# Mutations in a minibinder against a DUF3658 domain-containing protein

The target is a DUF3658 domain-containing protein from Bacillota.

Target sequence: MRAVLNGKLTSVPENFYDFIIMNNLPDNEFIMARFIGKLLGEYKLGISDSWYALRIEKMIEENKLITVENKDSSHPYGKVLRKV

Starting binder: MSILEQFFDALEKLVVLKWKIRQAADENDLEKAEYYLKKMKKIVKKSKKFSKGQRDVIRDILRHLREDLNGEFADLFDKIILN

Predicted starting complex, target first:
């Protein structure tokens, strides 16, 4: 993935911004789309919603997040999640 | 609902709509893409009340979507969102 470091677009590891997700996880259940929206609004780092979604899906696969419910299966962002 | 809450509500809706428009393009479904682009435009119009920094976030979502569209779907985006 790419990140802006010192004003320049730089190639970084795919997990470079995972700490943004991990440090902002709510203590309770949360809606995936709402959480991604909050990160987009709070961190103006050029990170796309698609990147946040990919990392969150990886964290679910790695059992760092649990899918509590899927409110709308027509798209991936309708999941209700929580920390393990 | 405060302006900040309205902003995050808009972002939540925009990321879902972006996915749906991408899906419609992958399915080669121009009618479905148009339907969701019109919904997206309504949110973009309401974003005029947000701060410059907040509008910049919305613009970035739109730009990422536009970069993912090709051919007639890109033309449709330009017609509906950018007019």
């Amino acid at each position: 993935m790419r990140a802006v470091l010192n004003g320049k677009l730089t190639s970084v590891p795919e997990n470079f911004y995972d700490f943004i997700i991990m440090n902002n996880l709510p203590d309770n259940e949360f809606i995936m789309a709402r959480f991604i929206g909050k990160l987009l609004g709070e961190y103006k780092l050029g990170i796309s919603d698609s990147w946040y979604a990919l990392r969150i899906e990886k964290m679910i696969e790695e059992n760092k997040l649990i899918t509590v419910e899927n409110k709308d299966s027509s798209h991936p962002y309708g999941k209700v999640l929580r920390k393990v | 609902m405060s302006i900040l809450e309205q902003f995050f509500d808009a972002l939540e809706k925009l990321v879902v709509l972006k996915w749906k428009i991408r899906q419609a393009a992958d399915e080669n479904d121009l009618e479905k893409a148009e339907y969701y682009l019109k919904k997206m435009k309504k949110i973009v119009k309401k974003s005029k009340k947000f701060s410059k920094g907040q509008r910049d976030v919305i613009r970035d979502i739109l730009r990422h979507l536009r970069e993912d569209l090709n051919g007639e779907f890109a033309d449709l985006f330009d017609k509906i969102i950018l007019n």

All structures and effects described here are computed predictions, and none has been measured in a laboratory.

## F8Y and D60E

In the starting binder, F8 on helix 1 rests against target G37 and K38, while D60 on helix 3 has no lasting contact with the target. Together, F8Y and D60E are expected to help, and this mutant becomes the running best. Y8 adds a hydroxyl but keeps the same partners, and E60 still finds none, so the contacts do not explain the gain.

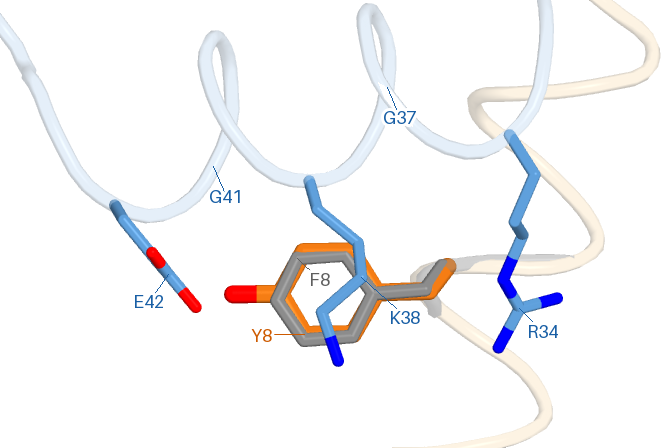
F8Y beside target R34, G37, K38, G41 and E42, with the old side chain in gray, the new one in orange and target residues in blue. The close-ups each come from a single predicted structure, whose polar contacts are dashed; the text goes by what most predictions agree on, which may be fewer bonds.

## E5D and Y8T

This mutant shortens two helix 1 residues: E5, which forms a salt bridge with target R34, and Y8, which covers target G37 and K38. The pair is expected to hurt and is not kept. D5 only grazes R34, and T8 meets R34 and K38 but leaves G37. Aspartate may be too short to hold the bridge, though threonine could share the blame.

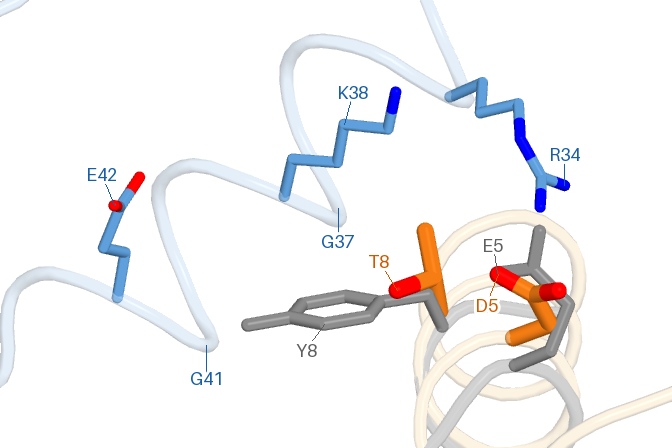
Y8T and E5D near target R34, G37 and K38.

## Y8K and E12M

Binder Y8 lies against target G37 and K38. One helical turn along, E12 touches target A33 and forms a salt bridge with R34. Changing them to lysine and methionine is expected to hurt badly, so the running best stands. The mutant cannot be placed reliably on the target. Plausibly, removing an acid and adding a positive charge suits the basic R34 and K38 poorly.

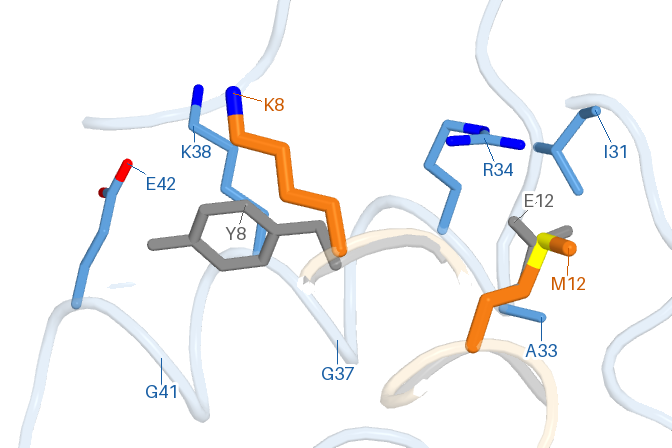
E12M and Y8K with target A33, R34, G37 and K38.

## Y8V and E12R

Valine replaces the binder's ring over target G37 and K38, and arginine replaces the glutamate paired with target R34. These mutations are expected to hurt severely and are dropped. No dependable binding geometry emerges. Repulsion between binder R12 and target R34 is a likely cause, although its effect cannot be separated from that of valine.

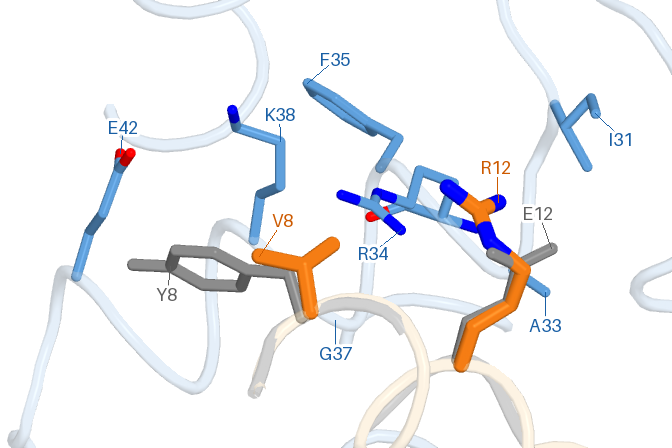
Y8V and E12R, laid onto the earlier design's pose, near target A33, R34, G37 and K38.

## F7H and L11Q

On helix 1, F7 sits against target G41 and L11 against target G37. Making both polar is expected to hurt greatly, and neither change is retained. H7 has no stable partner, Q11 hydrogen-bonds to the backbone of target K38, and binder Y8 moves from G37 and K38 to R34. Glycines leave a flat patch on the target helix, which probably suits a hydrophobic cover better than polar groups.

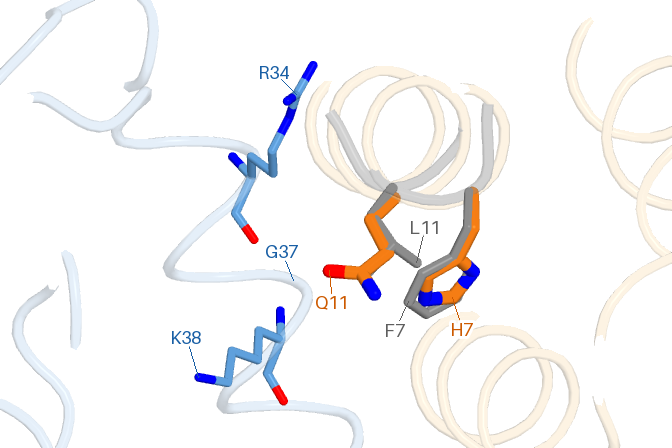
L11Q and F7H, with the old binder laid onto the new pose, beside target R34, G37 and K38.

## E5I and E12Y

Binder E5 and E12 both form salt bridges with target R34, and E12 also touches A33. Replacing them with uncharged residues is expected to hurt, so both glutamates stay. I5 loses touch with the target, while Y12 still lies against A33 and R34. Binder D9 takes up a bridge to R34, which may partly offset the two lost acids.

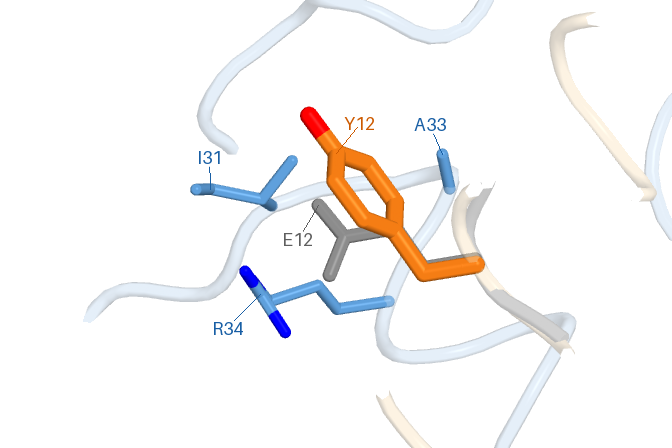
E12Y next to target I31, A33 and R34.

## E12A and W19P

These mutations remove the E12 carboxylate that pairs with target R34 and the W19 ring that leans on target loop residues H75 and P76. They are expected to hurt substantially and are discarded. The binder's position becomes uncertain. Besides the lost contacts, proline lacks the amide hydrogen that helical bonding needs and may distort helix 1.

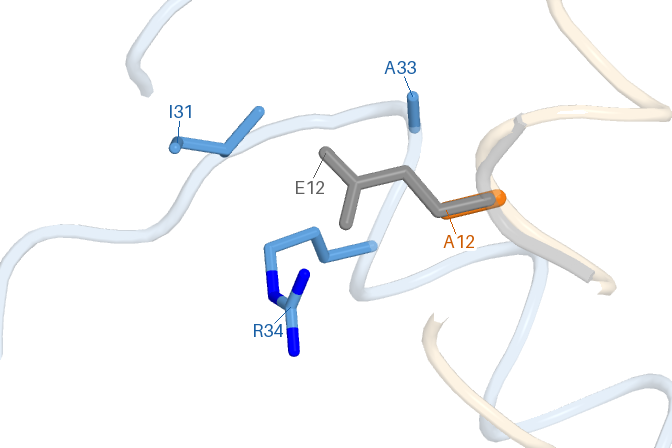
E12A with target I31, A33 and R34.

## Y8K and E12D

Lysine replaces binder Y8 over target G37 and K38, while E12, in contact with target A33 and R34, is shortened but keeps its charge. The combination is expected to hurt badly, leaving the running best unchanged. D12 retains the R34 salt bridge but loses A33, and K8 lies against R34. The binder shifts, separating F7 from target G41 and V15 from target D49. A bridge alone appears insufficient: the acid's reach, the added positive charge or both may matter.

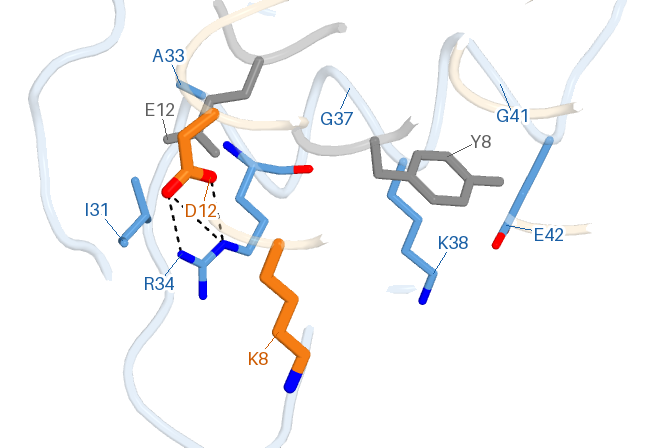
E12D and Y8K beside target A33, R34, G37 and K38.

## E5R and L11F

E5R reverses a binder charge paired with target R34, and L11F enlarges the side chain facing target G37. This mutant is expected to hurt severely and is set aside. Its placement is too uncertain to assign contacts. Arginine could repel R34, and phenylalanine may be too bulky where the two helices approach closely.

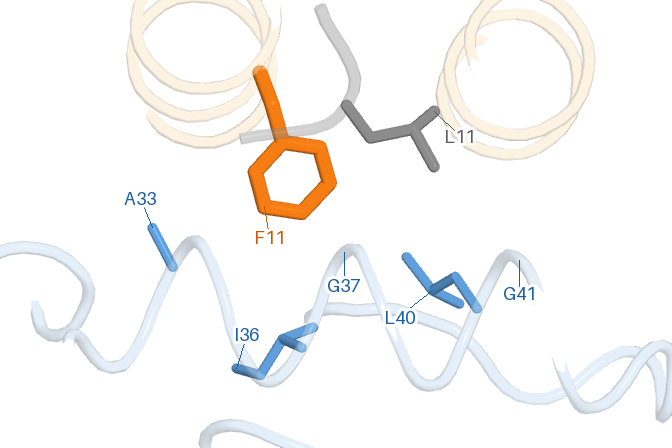
L11F among target A33, I36, G37, L40 and G41.

## V15M and K20L

On helix 1, V15 nestles among target A33, D49 and Y77, whereas K20 only brushes target S74 and H75. The two mutations are expected to hurt and are not carried forward. M15 keeps those partners and adds target I36, and L20 just reaches S74. However, binder F7 and V57 lose target G41, and I61 loses target L40. The longer methionine may prop the surfaces apart.

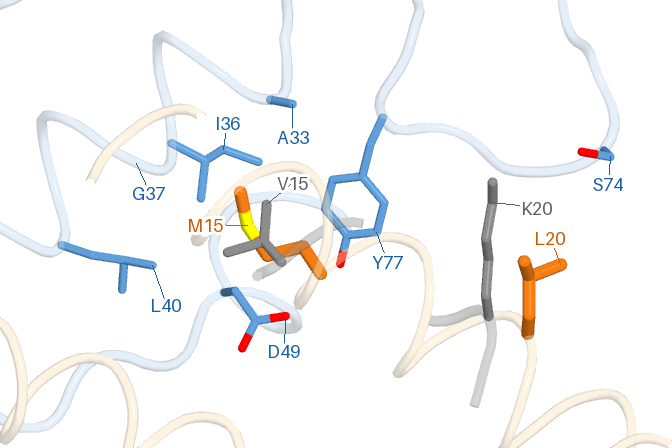
V15M and K20L with target A33, I36, D49, S74 and Y77.

## L11Y and I61V

Binder L11 faces target G37, and I61 on helix 3 touches target L40. Enlarging the first and trimming the second is expected to hurt greatly, so the running best holds. No reliable arrangement of the complex is found. Alongside the L11F mutant, this suggests little room for a ring at position 11, though neither mutation is tested alone.

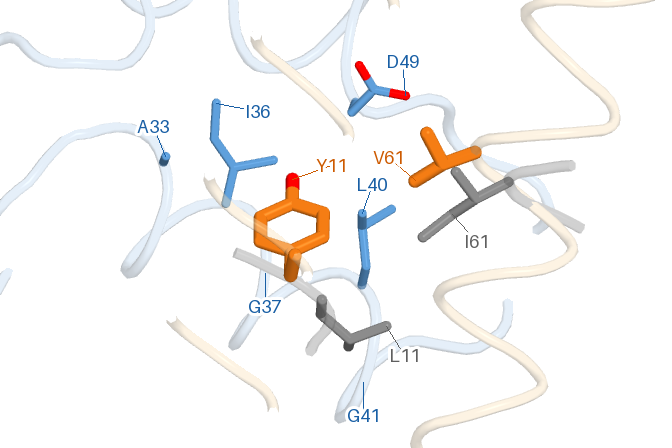
L11Y and I61V near target I36, G37, L40 and D49.

## D9W and I61P

Binder D9 makes only glancing contact with target R34, while I61 rests on target L40. Tryptophan and proline here are expected to make little difference and are not adopted. W9 finds no lasting partner, and P61 merely grazes target D49. Binder L11 now reaches L40, perhaps compensating for the lost isoleucine. The contacts do not explain why helix 3 tolerates proline.

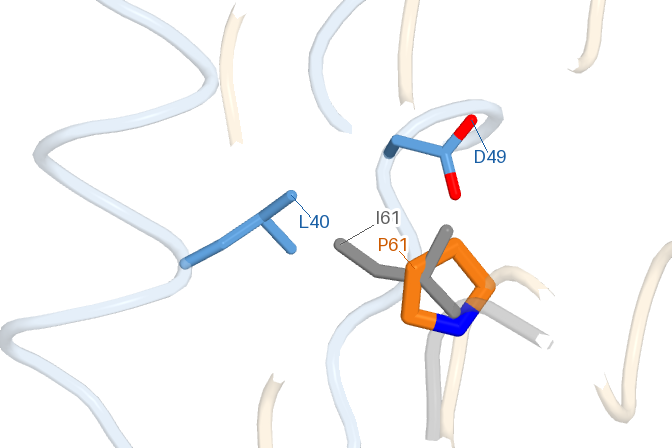
I61P beside target L40 and D49.

## Y8F and H64D

Y8F restores the binder's original ring at target G37 and K38, and H64D alters a helix 3 residue that touches target S48. The pair is expected neither to help nor to hurt appreciably, and Y8 and H64 remain. F8 contacts target K38 and G41, D64 sits near the like-charged target D49, and binder K18 loses its hydrogen bond to target S50. These changes seem either minor or mutually offsetting.

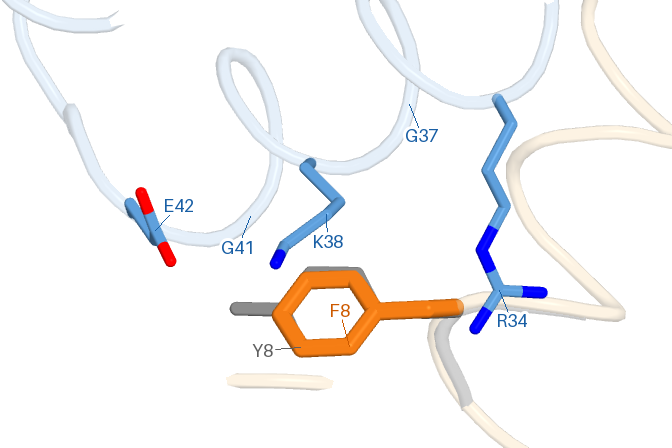
Y8F with target G37, K38 and G41.

## D9N and E12R

This mutant neutralizes binder D9, at the fringe of target R34, and reverses the charge of E12, which bridges to that arginine. It is expected to hurt badly and is dropped. N9 has no steady partner, and R12 still meets target A33 and R34, without a salt bridge. Because the D9W mutant tolerates losing the acid at position 9, the reversal at position 12 is the likelier cause.

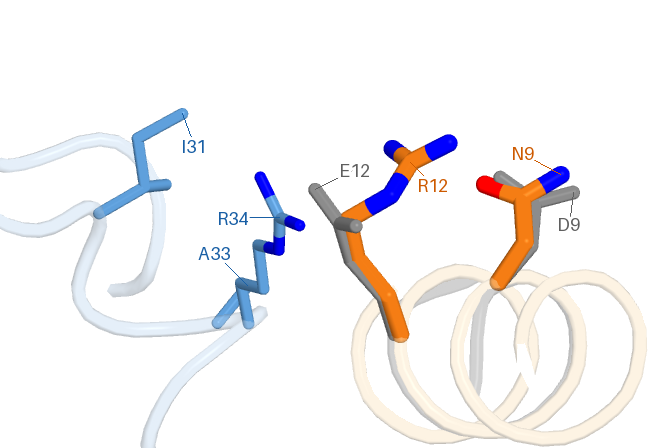
E12R and D9N near target I31, A33 and R34.

## K18H and K20F

Binder K18 forms a salt bridge with target D49 and a hydrogen bond with S50, while K20 skims target S74 and H75. Replacing both lysines is expected to help, making this mutant the running best. H18 keeps only faint contact with D49, but F20 settles against S74 and H75. Binder W19 gains target Y77, and V15 trades target A33 for I36. Fuller aromatic coverage of the loop may outweigh the lost polar bonds, although neither mutation is isolated.

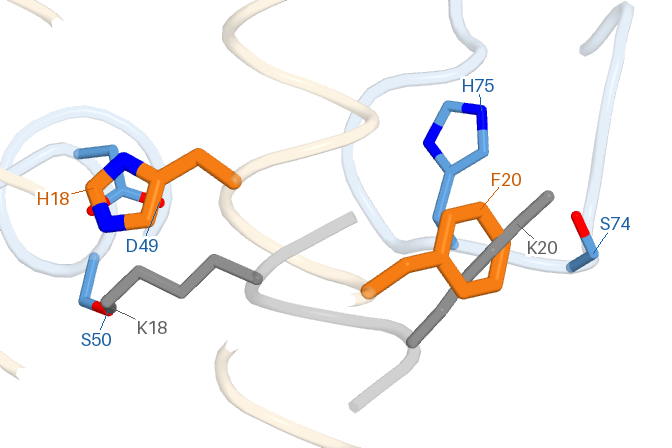
K18H and K20F with target D49, S50, S74 and H75.

## Y8F and E12K

In the new running best, Y8 leans on target R34, and E12 contacts target I31 and A33 while bridging to R34. Y8F with E12K is expected to hurt severely, and neither is kept. The mutant has no trustworthy bound position. Since earlier designs tolerate F8, the positive charge facing R34 is probably responsible.

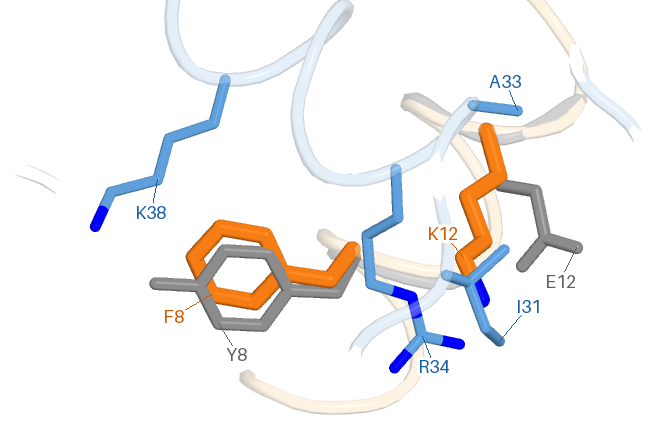
Y8F and E12K, laid onto the earlier design's pose, beside target I31, A33, R34 and K38.

## Y8D and D9E

Binder Y8 lies against target R34, which D9 only just reaches. Changing them to aspartate and glutamate is expected to have essentially no effect, and the running best stays. D8 maintains contact with R34 and adds a salt bridge to target K38, while E9 remains peripheral. The new charge pair may make up for the lost ring.

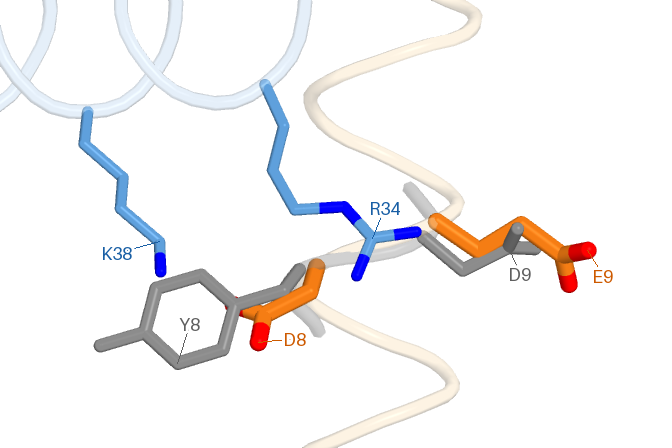
Y8D and D9E next to target R34 and K38.

## F8Y, K18H, K20F and D60E together

The best design overall carries these four mutations. It is predicted to bind better than the starting binder, and its interface is modelled with confidence.

Final binder: MSILEQFYDALEKLVVLHWFIRQAADENDLEKAEYYLKKMKKIVKKSKKFSKGQRDVIREILRHLREDLNGEFADLFDKIILN

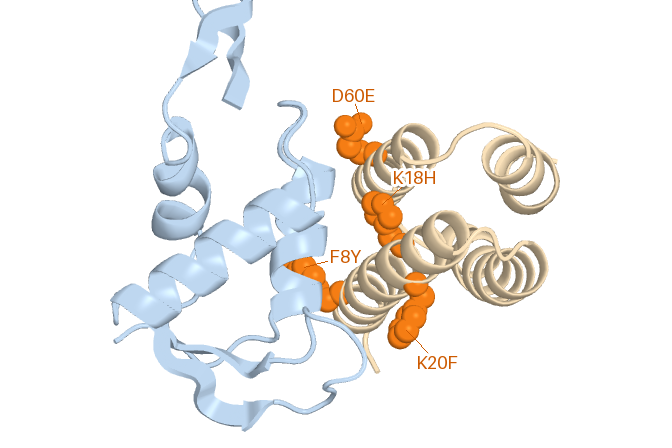
The final complex, with the target in pale blue, the binder in pale orange and the side chains of F8Y, K18H, K20F and D60E as orange spheres.

## What the target wants from a binder

Because all mutations come in pairs, preferences at single positions are inferences. The predictions favor an interface carried mainly by helix 1, with glutamates at binder positions 5 and 12 pairing with target R34. Every mutant that replaces E12 is expected to hurt. Modest aliphatic side chains suit the middle, where L11 meets target G37 and K38 and V15 meets target I36 and Y77. Aromatic W19 and F20 are favored against the target loop from S74 to Y77.

Binder position 8 accepts tyrosine, phenylalanine or aspartate, and positions 9, 61 and 64 appear tolerant. K18 seems dispensable: in the final design, binder R22 supplies the bonds to target D49 and S50.

The predictions argue against positive charges at binder positions 5, 8 and 12, polar residues at 7 and 11 together, a ring at 11, a longer side chain at 15 and, less certainly, proline at 19.